Side-chain swaps in an antibody Fv modelled against a DUF2789 domain-containing protein

The target was a DUF2789 domain-containing protein, whose residues are written without a prefix: MEQPVHPFSELFAQLGLPSDEASIRRFIAEHSPLPGDVRLEEAPFWTPAQAQLLREERIDDADWIVTIDQLNIALHTEAEDTGVSAG

The starting Fv had heavy (H:) and light (L:) chains, each numbered sequentially: VH: QVQLVQSGAEVKKPGSSVKVSCKASGGTLSDYLISWVRQAPGQGLEWMGGIIPIYGTTNYAQKFQGRVTITADESTSTAYMELSSLRSEDTAVYYCARQFDAIVLRYLPPSLVRVIWGQGTTVTVSS VL: QSALTQPASVSASPGQSITISCTGTSSDFGDDNLISWYQQHPGKAPKLLIFDVRMRPSGVSHRFSGSKSGNTASLTISGLQAEDEADYYCASFNLDNIQVFGTGTKVTVL

Folding the sequences together gives this model.
Amino acid sequence: MEQPVHPFSELFAQLGLPSDEASIRRFIAEHSPLPGDVRLEEAPFWTPAQAQLLREERIDDADWIVTIDQLNIALHTEAEDTGVSAG
Amino acid sequence: QVQLVQSGAEVKKPGSSVKVSCKASGGTLSDYLISWVRQAPGQGLEWMGGIIPIYGTTNYAQKFQGRVTITADESTSTAYMELSSLRSEDTAVYYCARQFDAIVLRYLPPSLVRVIWGQGTTVTVSS
Amino acid sequence: QSALTQPASVSASPGQSITISCTGTSSDFGDDNLISWYQQHPGKAPKLLIFDVRMRPSGVSHRFSGSKSGNTASLTISGLQAEDEADYYCASFNLDNIQVFGTGTKVTVL
Repeated sequence: MEQPVHPFSELFAQLGLPSDEASIRRFIAEHSPLPGDVRLEEAPFWTPAQAQLLREERIDDADWIVTIDQLNIALHTEAEDTGVSAG
Repeated sequence: QVQLVQSGAEVKKPGSSVKVSCKASGGTLSDYLISWVRQAPGQGLEWMGGIIPIYGTTNYAQKFQGRVTITADESTSTAYMELSSLRSEDTAVYYCARQFDAIVLRYLPPSLVRVIWGQGTTVTVSS
Repeated sequence: QSALTQPASVSASPGQSITISCTGTSSDFGDDNLISWYQQHPGKAPKLLIFDVRMRPSGVSHRFSGSKSGNTASLTISGLQAEDEADYYCASFNLDNIQVFGTGTKVTVL
């Protein structure tokens, strides 16, 4: 794929969440980091419908796989970074 | 803590190729953008290309298209940049960097954003 | 792909403010593109100062601020200090993860 198929705003809209850039950033700030052993769809802050959408879109829709993986990265960022090299 | 360790300095003749490695320790490369950036002596930074290893997707700067190949080996957490048909103008320090891709970066809170750089690899091309 | 245009050098005395411009094409500054700024001291790898026009990572002084208008981004360094003497690069970053660096600006603290 040469272009992203779906931006975060489309995923958040599908989840029934505010989908503007500032709201998405706030959502990530409020819920990151998930513990490394918690899969994205298993996070406690999803409704059952939201969790099911994440499971189904990851399995059934290749167009959404990258976007869902990107959200997973964002929500696990602190769990993966144990130290920081100055950039 | 995540560190990127690059292979050692190289001296090459014009017309040959060089392959520089970039190995992650204390973390992964798989789902990050791994960029290669070079800097000739006294010159500015120049993006060469990048890869997201888990997808194998690559993009190259137009200037290097056809001469640069960027690959990754997920089993060893190592990215590679190979530059062929070397010229004296290719003398530079070559950096790898682990970044968030553009979609993730747009939405990350600032406190989580960082770019991790390798130490640089000096490649000298001389006859 | 042409580098983004920056002034070659800027100088000021300690405590003053400076602004570095970064100009590109409309495709470099498209709505979906991110604009970043990097600081580089001699012999060191670059350091990310600003991403997405104005956002500061942790550990970056509030003396650094960014803005954008049209096809021009600006980095402002207020309260200039000796350690700010370095090279500064802007970069654009599009949805295909293609980056373009600026030509670089040497900042000299007088």

Every structure and every statement about binding here came from computation, and none from experiment.

In the first round, H:p.Asp101Glu in CDR-H3 was predicted to be neutral. The aspartate had rested against Gln70, on a target helix, and formed a hydrogen bond with it. Glutamate, the same carboxylate on a longer stem, kept the bond but not the close packing, and nearby H:Ile103 lost touch with Phe8. The starting Fv remained the working design.

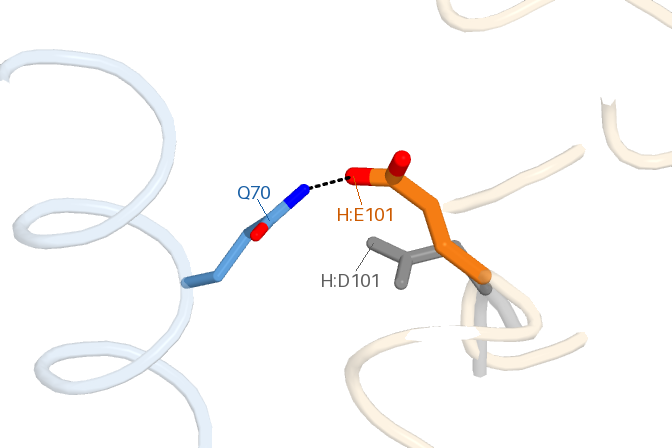
H:p.Asp101Glu beside target Gln70, with the old side chain in gray, the new one in orange and the target's residues in blue. These views use one predicted model apiece and draw its polar contacts as dashes; a bond that most other predictions lack is treated as absent in the text.

Next, H:p.Ile54Arg in CDR-H2 left predicted affinity about where it had been. Neither side chain made lasting contact with the target, which probably explains why even a change from hydrophobic to positively charged mattered so little. The swap was not kept.

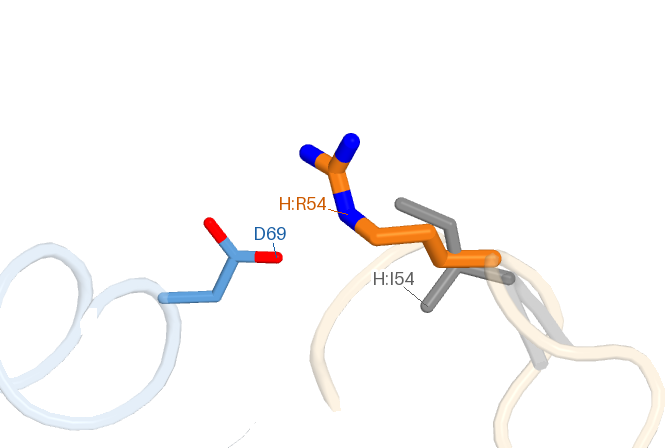
H:p.Ile54Arg, shown with target Asp69.

The third round, L:p.Asp96Glu in CDR-L3, was predicted to be tolerated, with no real gain. The aspartate had only grazed Glu2 and Gln3, and the glutamate had no persistent partner. Elsewhere, H:Ile103 gained contact with Pro7, while H:Leu108 lost a backbone hydrogen bond to Arg25. The working design was unchanged.

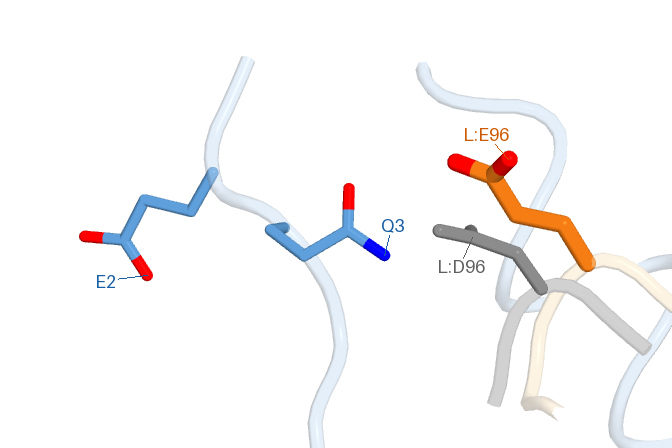
L:p.Asp96Glu, shown with target Glu2 and Gln3.

With H:p.Leu112Phe in CDR-H3, predicted binding was again much the same. Leucine had leaned on Thr77, whereas the larger ring also reached Ile28, Ser32, Glu78 and Ala79. H:Ser111 gained a backbone-to-backbone hydrogen bond with Glu80, and L:Met55 came away from Arg25. Covering more of the target brought no net advantage, and leucine stayed.

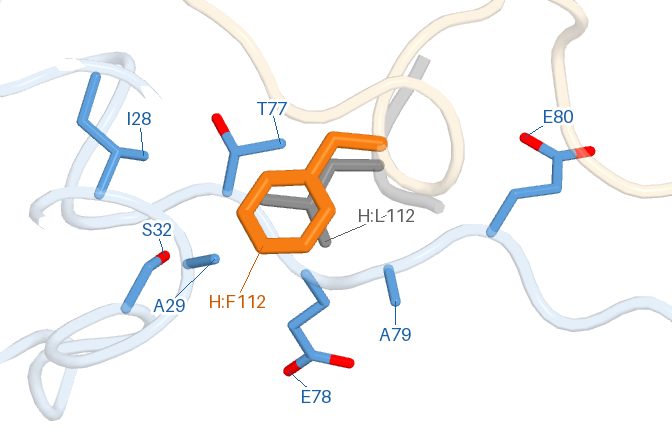
H:p.Leu112Phe among target Ile28, Ser32, Thr77, Glu78 and Ala79.

The fifth round paired two CDR-H3 swaps, H:p.Ile103Gln/H:p.Arg114Gln, and predicted binding was far stronger. H:Ile103 had lain against Pro4, Phe8 and Gln70. Glutamine nestled against Pro7, Phe8 and Gln70, and formed hydrogen bonds with Gln70 and the backbone of His6 and Phe8. Its amide can both donate and accept such bonds, which isoleucine's side chain cannot, and this plausibly suited the exposed backbone where the target's N-terminal loop enters a helix. H:114 only brushed the target, at Glu78 and Asp81 before and Thr82 afterwards.

The Fv also shifted, bringing H:Val104 against Ile73 and H:Tyr107 against Ile28. H:Tyr55 traded its hydrogen bond with Asp69 for close packing, and H:Leu108 and H:Pro109 lost contacts with Arg25. The bonds made by H:Gln103 offered the most visible explanation, but neither swap was tested alone. Both entered the working design.

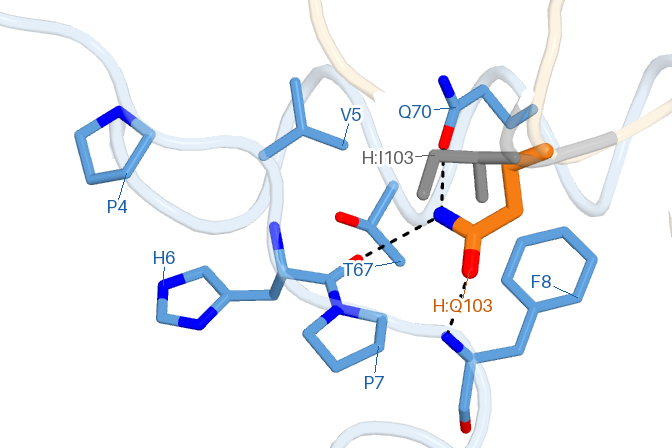
H:p.Ile103Gln among target Pro4, His6, Pro7, Phe8 and Gln70.

In the sixth round, H:p.Arg98Lys/H:p.Leu112Met, both in CDR-H3, was predicted to be strongly deleterious. Neither basic residue at H:98 held a steady contact. H:Leu112 had by then lain along Thr77, Glu78 and Ala79, and the more flexible methionine missed Glu78. The pose moved, parting H:Tyr107 from Ile28 and L:Leu95 from Pro7. These modest losses did not fully explain so large a drop, nor identify the swap responsible. Both were discarded.

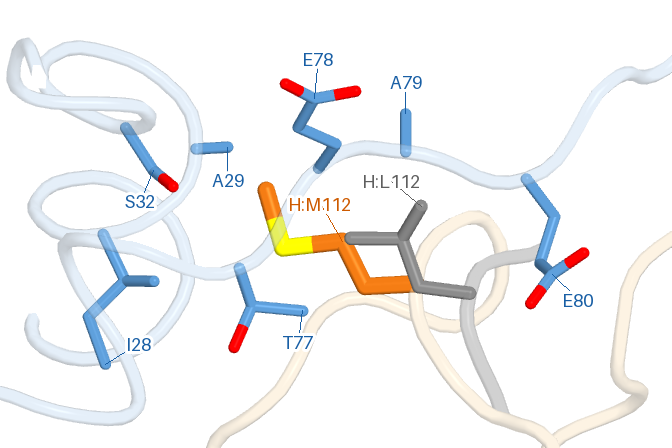
H:p.Leu112Met beside target Thr77, Glu78 and Ala79.

The seventh round returned to H:p.Asp101Glu, and predicted affinity was higher. This time glutamate retained both the hydrogen bond and the packing that aspartate had made with Gln70. H:Gln103 no longer pressed against Gln70, though it still bonded to it. The contacts did not explain the gain, although the longer side chain may have better suited the shifted pose. A swap that had been neutral in the starting Fv thus joined the working design.

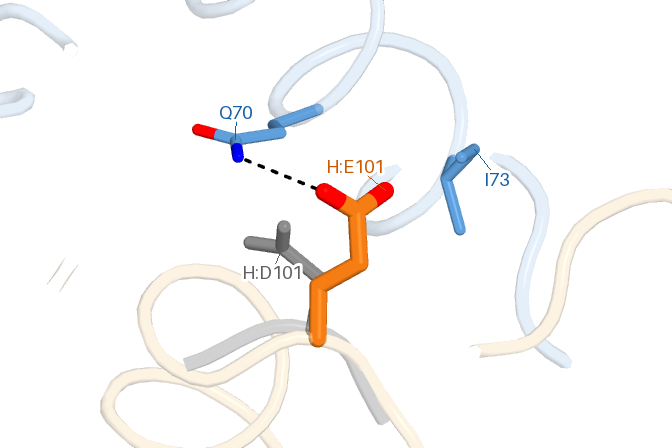
H:p.Asp101Glu beside target Gln70 and Ile73.

Predicted binding was much weaker after H:p.Phe100Tyr/H:p.Tyr107Met in CDR-H3. H:Phe100 had rested on Thr77, and H:Tyr107 had spanned Phe8, Glu21 and Ile24. The pair added a hydroxyl to one ring and removed the other ring altogether. The variant could not be placed reliably on the target, so its contacts were unknown, and it was dropped.

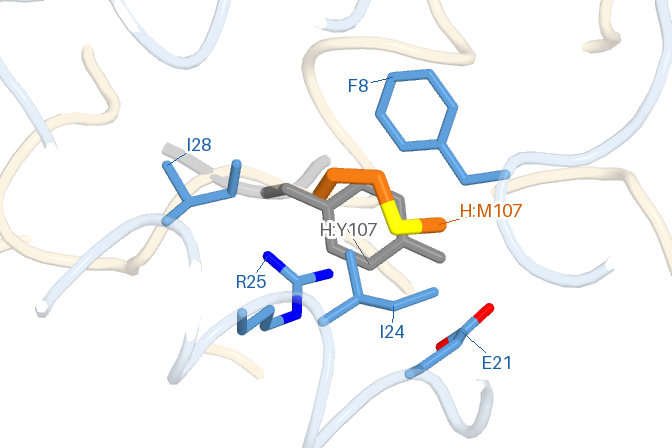
H:p.Tyr107Met, shown with target Phe8, Glu21 and Ile24.

The single swap H:p.Gln114Met was predicted to be severely damaging. Glutamine had made only glancing contact with Glu80, and the methionine variant gave no dependable complex. So slight a contact could not account for the result. A polar residue here may have helped to shape the long CDR-H3 loop, a further reason not to credit H:Gln103 alone for the fifth round. Glutamine was retained.

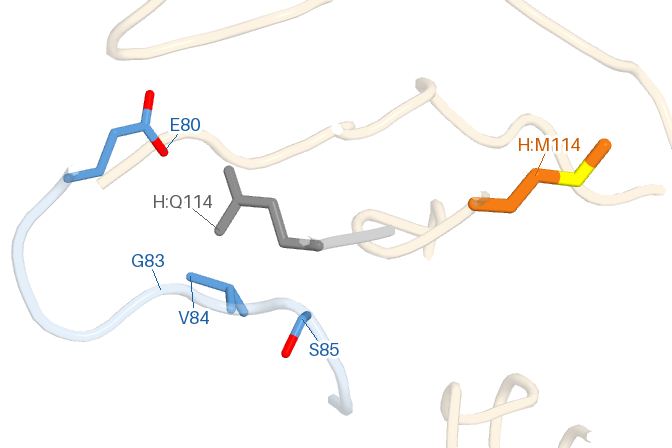
H:p.Gln114Met laid onto the earlier design's pose, with target Glu80, Gly83, Val84 and Ser85.

In the tenth round, H:p.Leu108Asn/L:p.Asp32Glu gave far lower predicted affinity. H:Leu108, in CDR-H3, had covered Ala74 and Thr77, while L:Asp32, in CDR-L1, had no regular partner on the target. No trustworthy pose emerged. Placing a polar amide against the methyl groups of alanine and threonine seemed the likelier cause, but the swaps were not separated. Neither was adopted.

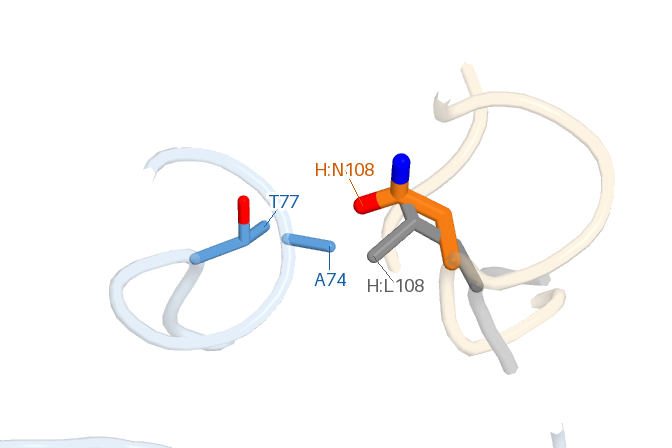
H:p.Leu108Asn laid onto the earlier design's pose, with target Ala74 and Thr77.

H:p.Tyr55Asn/H:p.Val104Ser was also predicted to be highly deleterious. H:Tyr55, in CDR-H2, had lain against Asp69 and hydrogen-bonded to it, and H:Val104, in CDR-H3, had sat among Gln70, Ile73 and Ala74. The variant's position was too uncertain to read contacts from. Both replacements were smaller and more polar, so either could have loosened the fit along this helix. The working design stood.

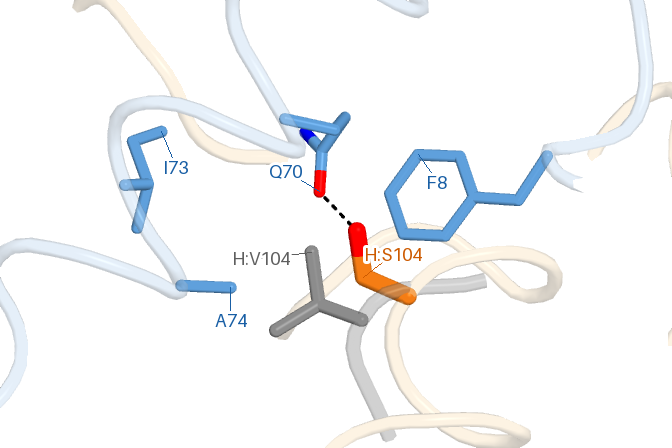
H:p.Val104Ser, shown with target Phe8, Gln70, Ile73 and Ala74.

For H:p.Tyr55Arg/H:p.Gln103Phe, predicted binding was far weaker. Despite its opposite charge, H:Arg55 did not take over the tyrosine's bond with Asp69, and settled against Val66. H:Phe103 touched Pro7, Phe8, Thr67 and Gln70, but its ring could not reproduce the glutamine's hydrogen bonds. The Fv shifted, and H:Val104 left Ile73. Lost polar contacts at either site may have been responsible, and the pair was rejected.

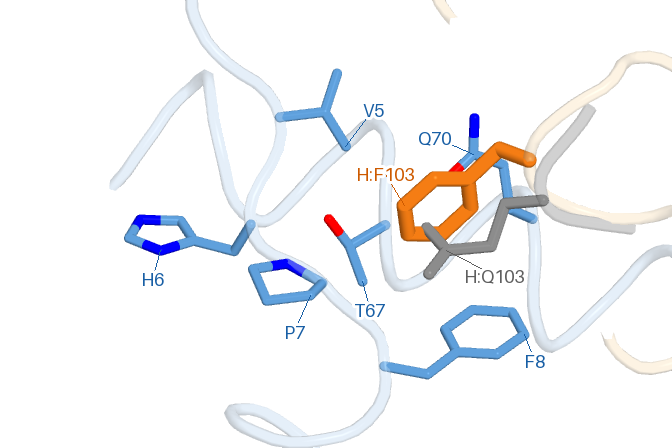
H:p.Gln103Phe among target His6, Pro7, Phe8, Thr67 and Gln70.

The thirteenth round tested H:p.Tyr107Met alone, and it was predicted to be very damaging. Methionine kept contact with Phe8 but abandoned Glu21 and Ile24 for Gln70, Leu71 and Ala74. H:Gln103 lost its contact with Pro7 and its bond to the His6 backbone, and H:Tyr55 no longer lay against Asp69. New contacts of H:Gln103 with Gln70 and H:Pro109 with Ile28 did not compensate. This swap could therefore have sufficed for the eighth round's loss, leaving the effect of H:p.Phe100Tyr unresolved. Tyrosine stayed.

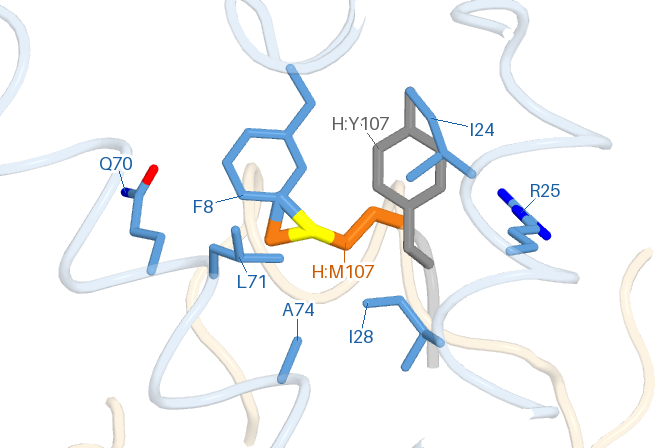
H:p.Tyr107Met among target Phe8, Ile24, Gln70, Leu71 and Ala74.

Predicted affinity was much lower with H:p.Gln103Leu/H:p.Arg106Thr in CDR-H3. Leucine had no amide with which to bond to His6, Phe8 and Gln70. H:Arg106 had formed a salt bridge with Glu21 and a backbone hydrogen bond to Arg25, and a short, uncharged threonine could not supply that bridge. With no credible pose for the variant, either loss remained a possible cause. Neither swap was carried forward.

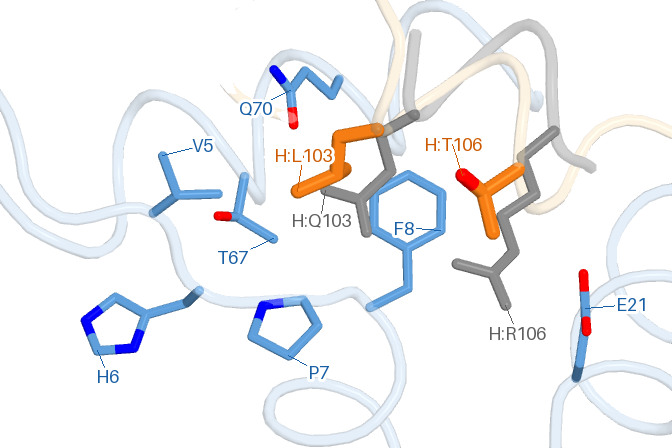
H:p.Gln103Leu/H:p.Arg106Thr, shown with target His6, Pro7, Phe8, Glu21 and Gln70.

H:p.Val115Ser in CDR-H3 was predicted to be neutral. Neither residue engaged the target consistently. Contacts appeared along the target's C-terminal tail, where H:Gln1 met Gly83, H:Val2 made a backbone hydrogen bond with Asp81, and H:Gln114 bonded to Glu80. These apparently added little, and valine was kept.

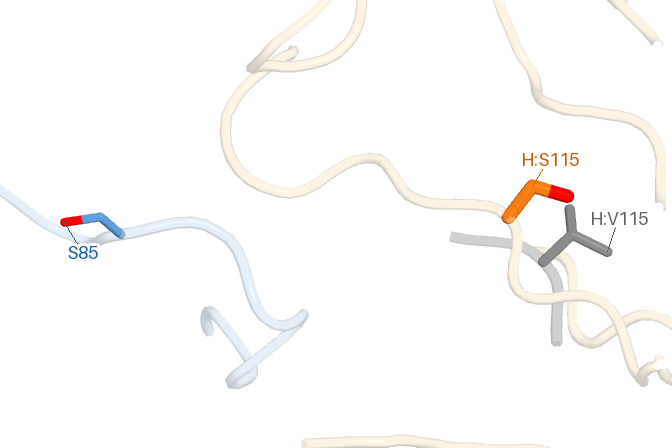
H:p.Val115Ser, shown with target Ser85.

In the sixteenth round, H:p.Tyr107Ile made predicted binding far weaker. Isoleucine held on to Phe8 and Ile24 and reached Ala74, but lost Glu21. As the pose shifted, H:Gln103 moved against Gln70, and H:Leu105 and H:Leu108 gained backbone hydrogen bonds to Arg25. However, H:Gln103 lost Pro7 and its bond to the Phe8 backbone, and H:Tyr55 lost its packing with Asp69. Since methionine had caused similar disturbances, tyrosine's broad ring may have steadied its neighbours in a way that aliphatic side chains could not. The swap was rejected.

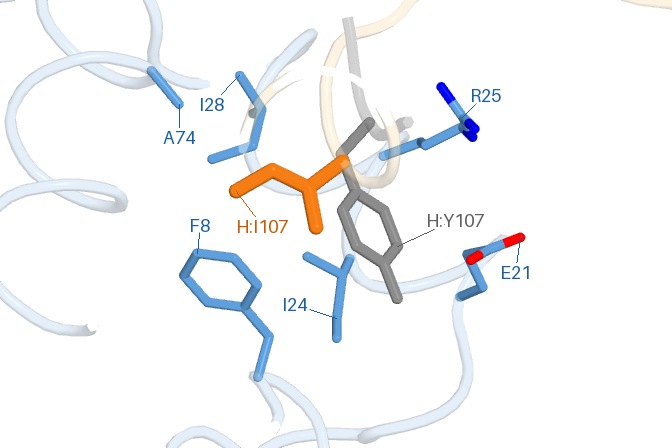
H:p.Tyr107Ile among target Phe8, Glu21, Ile24 and Ala74.

The best design overall was that of the seventh round, carrying H:p.Asp101Glu/H:p.Ile103Gln/H:p.Arg114Gln. Its predicted binding was far stronger than that of the starting Fv, although its interface was modelled with only moderate confidence.

Its sequence was: VH: QVQLVQSGAEVKKPGSSVKVSCKASGGTLSDYLISWVRQAPGQGLEWMGGIIPIYGTTNYAQKFQGRVTITADESTSTAYMELSSLRSEDTAVYYCARQFEAQVLRYLPPSLVQVIWGQGTTVTVSS VL: QSALTQPASVSASPGQSITISCTGTSSDFGDDNLISWYQQHPGKAPKLLIFDVRMRPSGVSHRFSGSKSGNTASLTISGLQAEDEADYYCASFNLDNIQVFGTGTKVTVL

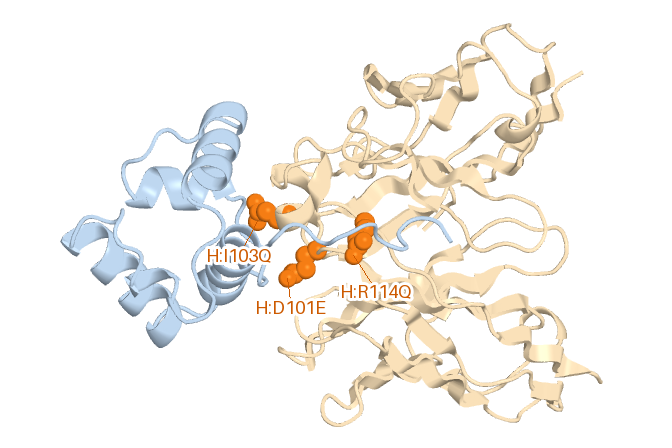
The whole final complex, with the target in pale blue, the binder in pale orange and the side chains that differ from the start as orange spheres.

Against this target, the predictions favored an interface carried mainly by CDR-H3. The clearest preferences, each supported by single swaps, were for tyrosine at H:107, spanning Phe8, Glu21 and Ile24, and for glutamine over methionine at H:114. They also favored an amide at H:103, bonding to Gln70 and the His6 and Phe8 backbone, and, once H:Gln103 and H:Gln114 were present, glutamate at H:101 facing Gln70. Paired swaps, which were also the only evidence for H:103, more tentatively supported hydrophobic H:Val104 and H:Leu108 around Ala74, leucine at H:112 along Thr77 to Ala79, tyrosine at H:55 against Asp69, and a positive charge at H:106 opposite Glu21.

The predictions argued against aliphatic replacements for H:Tyr107, hydrophobic residues at H:103 or H:114, and small polar residues at the hydrophobic contacts. They gave no reward for a larger ring at H:112, for added contacts with the target's tail, or for the swaps tried at the peripheral positions H:54, H:115 and L:96.